User: The target is a CBS domain-containing protein from Pseudomonadota.

Target sequence: MPSRPIHQILADRPFVCVPADMPVSAVTRLMNAQERSAALIVEHGVLTGIFTERDATFRVLAAGLDPETTTVGAVMTHNPQTLTEDRPFGHALHLMYENGVRHVPVVDASKRPLGVVTARDALALDALDFGAELVRREEITVIL

Starting binder: MTQKEFLERHMRAVERLRKIPVLSEEMYFLLIELAAIYWLLEQGVDDIDLDKYEEVFERLEELIKEKEQ

None of these binders has been made or tested; all structures and binding effects are predictions.

What does binder mutation E33→Y do? E33 lies against target Y97 and hydrogen-bonds to it.

Advisor: It is predicted to weaken binding. The variant cannot be placed reliably, so the cause is uncertain, though a bulky ring may fit poorly beside Y97.

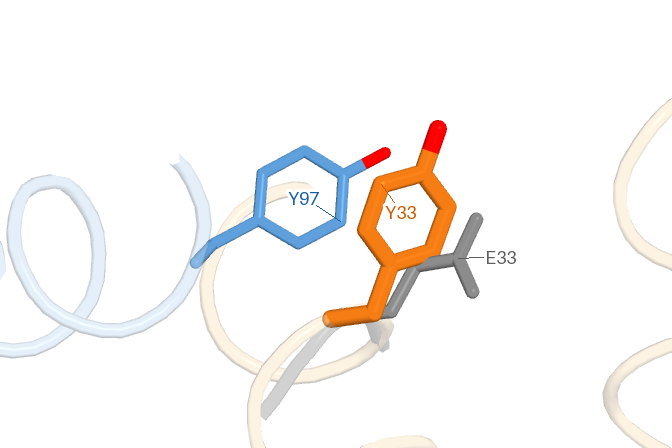
E33→Y is overlaid on the parent's pose near target Y97, with the old side chain gray, the new one orange and the target residue blue. Dashes in these pictures mark polar contacts in a single prediction; only those that persist from model to model count as bonds in the text.

User: What about Q3→A, M11→E and V14→L? Q3 grazes target R137 and T141, M11 meets target F130, and V14 meets target L123.

Advisor: This variant ranks worse, and its pose is uncertain. A charge beside the hydrophobic F130 could be costly, but the three effects cannot be separated.

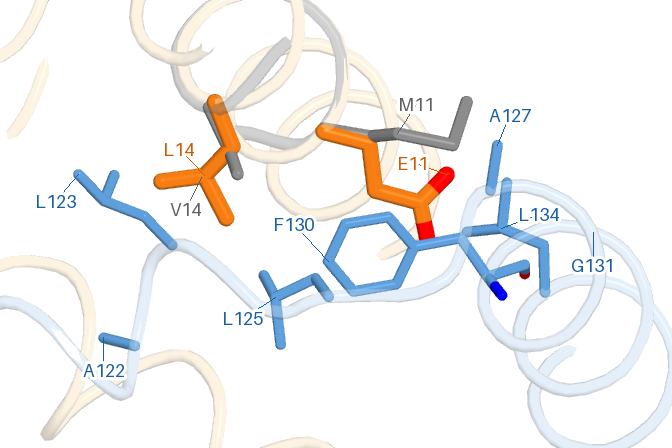
V14→L and M11→E are overlaid on the parent's pose near target L123, F130 and L134.

User: Binder Y28 touches target R102, A119 and R120, hydrogen-bonding to R120. How does Y28→D fare?

Advisor: It comes out far ahead in the prediction and becomes the parent sequence for further mutations. D28 gives up R120 but stays against A119 and R102, forming a salt bridge with the latter. A short, negative side chain probably suits this arginine-rich patch better than a large ring.

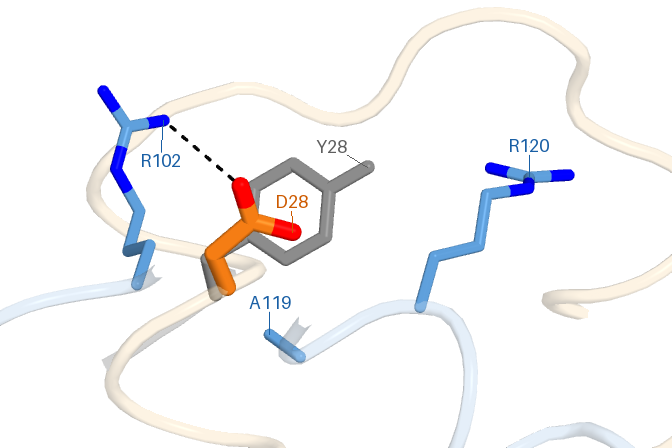
Y28→D is shown with target R102, A119 and R120.

User: And R18→Y? R18 rests on target L123 and L125 and hydrogen-bonds to the L123 backbone.

Advisor: The ranking hardly moves, so R18 stays. The tyrosine touches target A127 instead, which suggests that the arginine's hydrogen bond is replaceable.

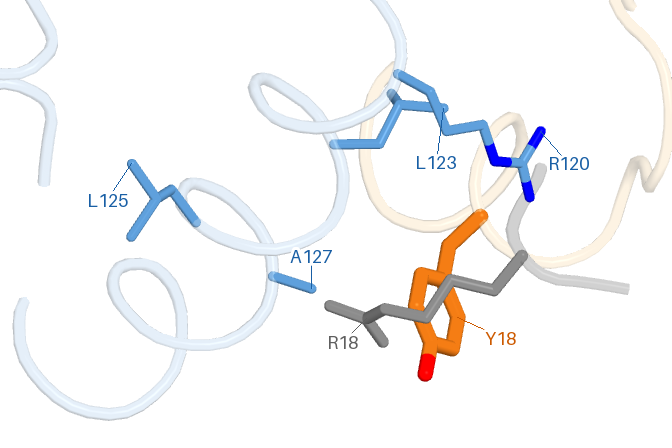
R18→Y is shown with target L123, L125 and A127.

User: What happens with L31→M, A36→Y and W39→N? On the target, L31 contacts A122 and L123, A36 just reaches L93, and W39 covers P2, G90 and H91.

Advisor: The variant is predicted to bind far better, and all three mutations enter the parent sequence. M31 meets target A119 and L123, Y36 lies against target H94 and Y97, and N39 keeps only P2. Filling the space beside those aromatic residues plausibly helps, although no mutation can be credited alone.

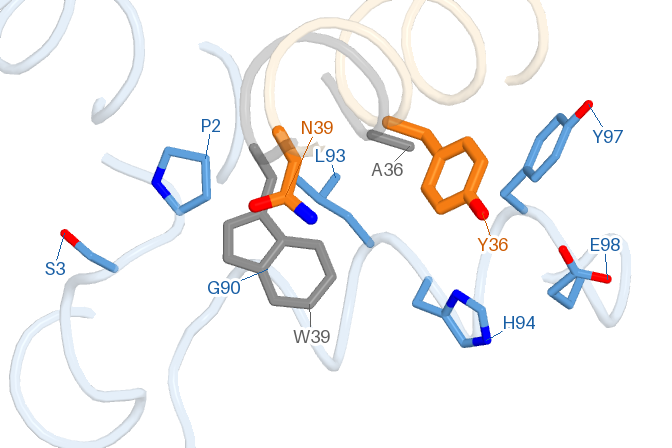
W39→N and A36→Y are shown with target P2, G90, H94 and Y97.

User: How about M11→R, A35→I and L40→F? M11 sits against target D126 and F130, A35 touches target L93, and L40 has no lasting contact.

Advisor: They rank far lower. Neither R11 nor F40 settles on the target, while I35 touches both L93 and target A122. Lost packing at position 11 or crowding at 35 may be responsible.

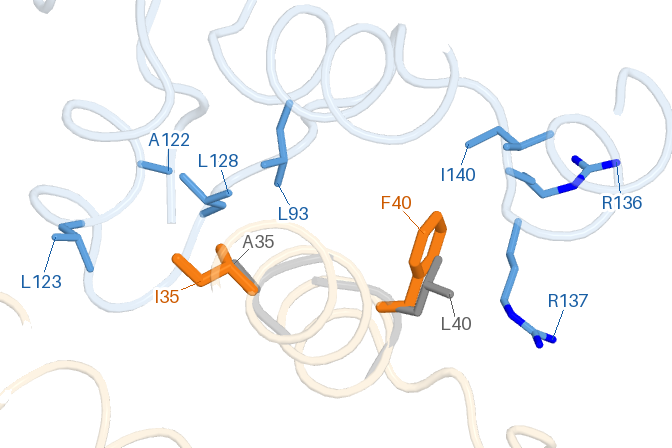
A35→I and L40→F appear near target L93, A122 and R137, with the parent overlaid on the new pose.

User: What of D28→M, Y36→I and L41→W? D28 pairs with target R102, Y36 contacts target H94 and Y97, and L41 brushes target R137.

Advisor: This combination falls far behind in the prediction. There is no dependable pose to inspect, but removing the charge that pairs with R102 is a likely contributor.

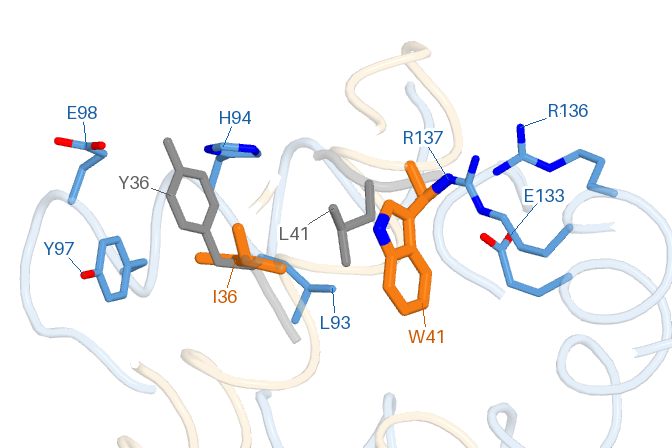
Y36→I and L41→W are shown with target H94, Y97 and R137.

User: And R18→K, M31→I and Y36→I? On the target, R18 hydrogen-bonds with R120 and L123 and touches A127, M31 meets A119 and L123, and Y36 meets H94 and Y97.

Advisor: Together they are predicted to weaken binding greatly. The binder shifts, K18 loses A127 and the bond to the L123 backbone, and I31 loses A119. I36 keeps the tyrosine's partners and adds target L93. Isoleucine branches close to the backbone and may sit awkwardly in this helix, but the cause is not isolated.

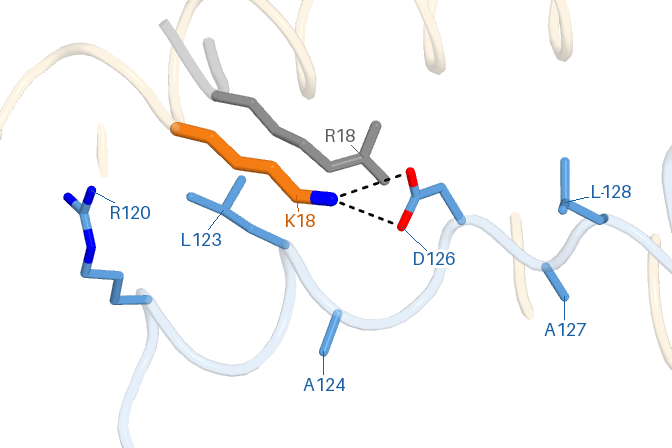
R18→K is shown with target R120, L123 and A127.

User: Binder L7 now touches target R137, and N39 touches target P2. What do L7→V and N39→W do?

Advisor: The pair ranks higher and joins the parent sequence. V7 nestles against target F130 and L134, the restored W39 again covers target P2, G90 and H91, and binder K4 forms a salt bridge with target E138. Better hydrophobic packing at either mutated site could explain it, so the earlier gain may have come despite W39→N.

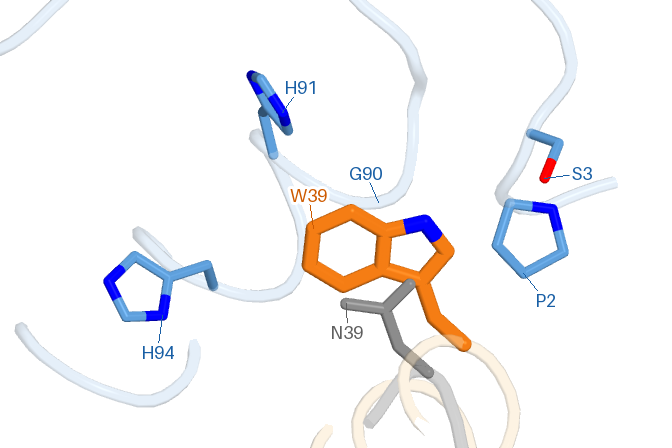
N39→W is shown with target P2, G90 and H91.

User: What about L17→F, D28→S and F29→A? L17 meets target L123, D28 pairs with target R102 and touches A119, and F29 lies across target G100, V101 and R102.

Advisor: The variant is predicted to bind far worse. F17 still meets L123, but S28 trades the salt bridge for a hydrogen bond, and A29 makes no stable contact. The loosened hold around R102 is the likeliest reason.

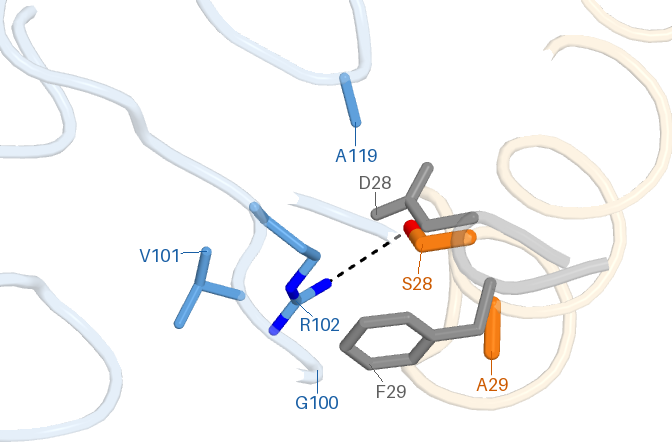
D28→S and F29→A are shown with target G100, V101 and R102.

User: How do I32→V and Y36→L compare? I32 contacts target M96, Y97 and A119; Y36 contacts target L93, H94 and Y97, hydrogen-bonding to H94.

Advisor: They rank about level with the parent sequence, which is kept. Both smaller residues retain the same packing partners, so hydrophobic coverage may matter more here than the lost hydrogen bond.

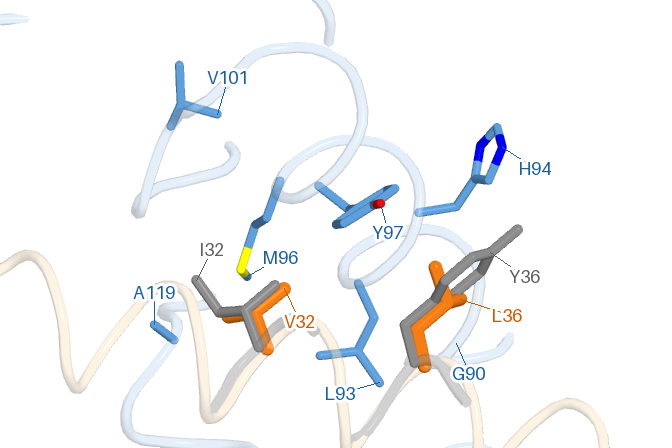
I32→V and Y36→L are shown with target L93, H94, M96 and Y97.

User: Binder K4 has that salt bridge with target E138. What does K4→H do?

Advisor: Predicted binding is essentially unchanged, and K4 remains. H4 touches target V135 and E138 without the bridge, which either adds little or is offset by the new packing.

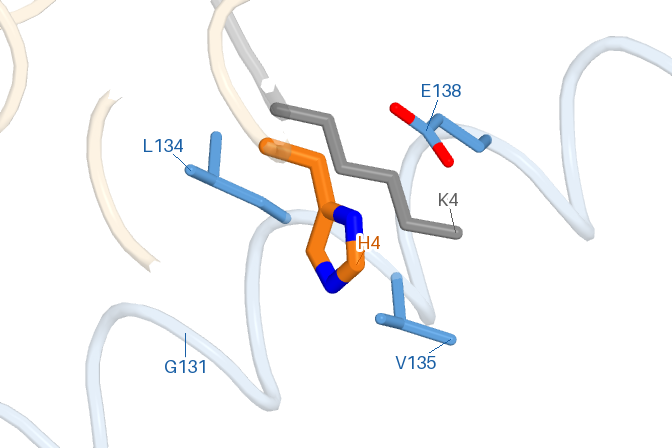
K4→H is shown with target V135 and E138.

User: And E33→K, Y38→V and W39→N? On the target, E33 touches Y97, and W39 covers P2, G90 and H91. Y38 contacts P2, A127 and F130 and hydrogen-bonds to the A127 backbone.

Advisor: This variant comes out behind in the prediction. K33 still touches Y97, but V38 only skims A127 and F130, and N39 retains just P2. Shrinking both aromatics probably costs packing, and the charge reversal may also contribute.

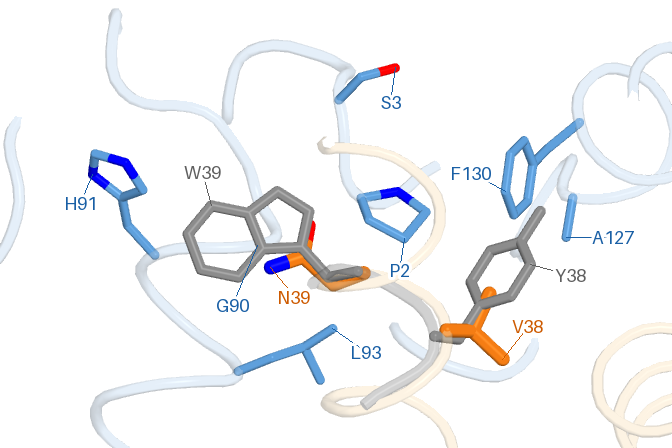
W39→N and Y38→V are shown with target P2, H91, A127 and F130.

User: What happens with V14→L, Y36→M and Y38→L? On the target, V14 meets L123, Y36 meets L93, H94 and Y97, and Y38 meets P2, A127 and F130.

Advisor: They rank worse. L14 keeps L123, but M36 loses L93, L38 loses A127, and the hydrogen bonds of both tyrosines disappear. Since leucine appears tolerable at 36, position 38 is a reasonable suspect, though V14→L also features in an earlier lower-ranked variant.

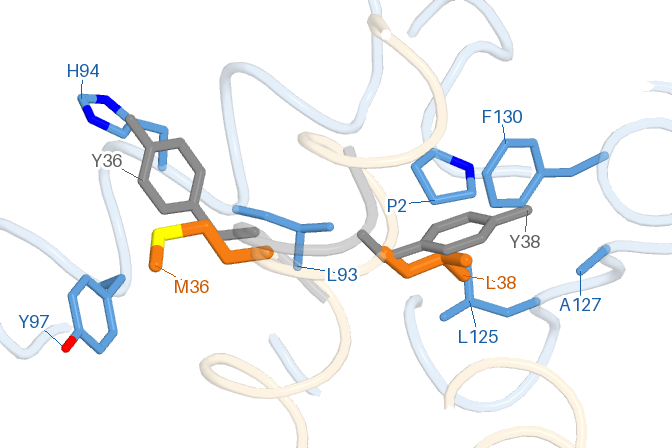
Y38→L and Y36→M are shown with target L93, H94, A127 and F130.

User: Binder A35 sits against target L93. How does A35→H fare?

Advisor: It is predicted to bind worse, even though H35 keeps L93, reaches target A122 and hydrogen-bonds to its backbone. Elsewhere, binder K4 loses its bridge to target E138, and the R18 backbone loses its bond to target R120. The larger residue may nudge the binder out of its best fit.

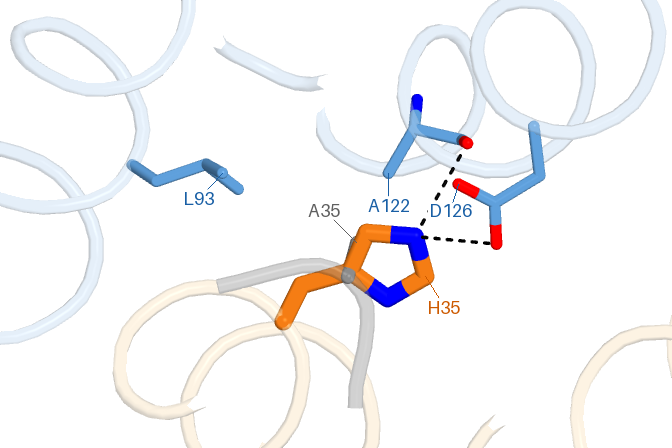
A35→H is shown with target L93, A122 and D126.

User: What about M31→E, I32→M and Y38→W? On the target, M31 touches A119 and L123, I32 touches M96, Y97 and A119, and Y38 touches P2, A127 and F130.

Advisor: That variant ranks far lower. E31 loses A119, M32 loses Y97, and W38 reaches target M1 but gives up A127 and its hydrogen bond. A carboxylate against the hydrophobic L123 is plausibly unfavorable, though all three mutations may share the cost.

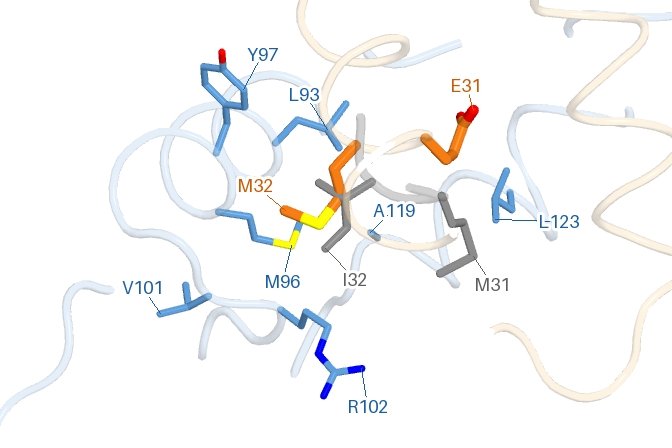
I32→M and M31→E are shown with target M96, Y97, A119 and L123.

User: Which sequence ranks best overall?

Advisor: The parent sequence carrying L7→V, Y28→D, L31→M and A36→Y, with W39 restored. It is predicted to bind far better than the starting binder, and its interface is modelled with confidence.

Final binder: MTQKEFVERHMRAVERLRKIPVLSEEMDFLMIELAYIYWLLEQGVDDIDLDKYEEVFERLEELIKEKEQ

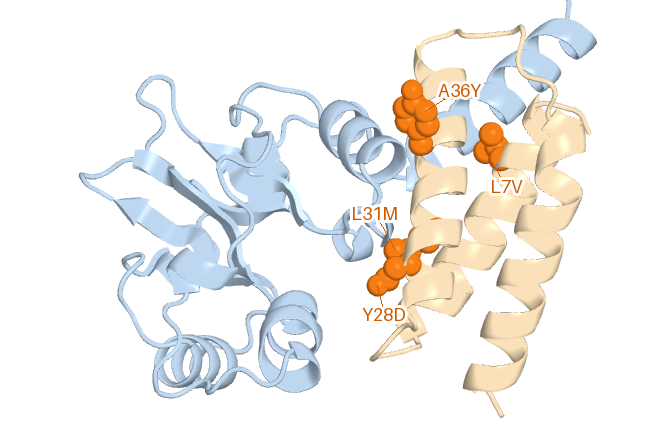
The final complex is shown with the target pale blue, the binder pale orange and the side chains that differ from the start as orange spheres.

User: What does this target want from a binder?

Advisor: The predictions favor an interface carried mainly by the binder's second helix. The clearest preference is aspartate at 28, paired with target R102, since that mutation gives a large gain alone.

The packing preferences are less certain because they come from combined mutations. They point to phenylalanine at 29 over target G100 to R102, methionine at 31 against target A119 and L123, and isoleucine or valine at 32 against target M96 and Y97. Further along, they favor tyrosine or leucine at 36 beside target H94 and Y97, tyrosine at 38 near target A127 and F130, and tryptophan at 39 over target P2, G90 and H91. On the first helix, hydrophobic residues at 7, 11, 14 and 17 cover target L123, L128, F130 and L134, while binder positions 4 and 18 allow some variation.

The predictions disfavor tyrosine at 33 and replacing the small alanine at 35 with something bulky. More tentatively, they argue against charges at 11 or 31, removing the acid at 28, and shrinking the aromatics at 29 and 38.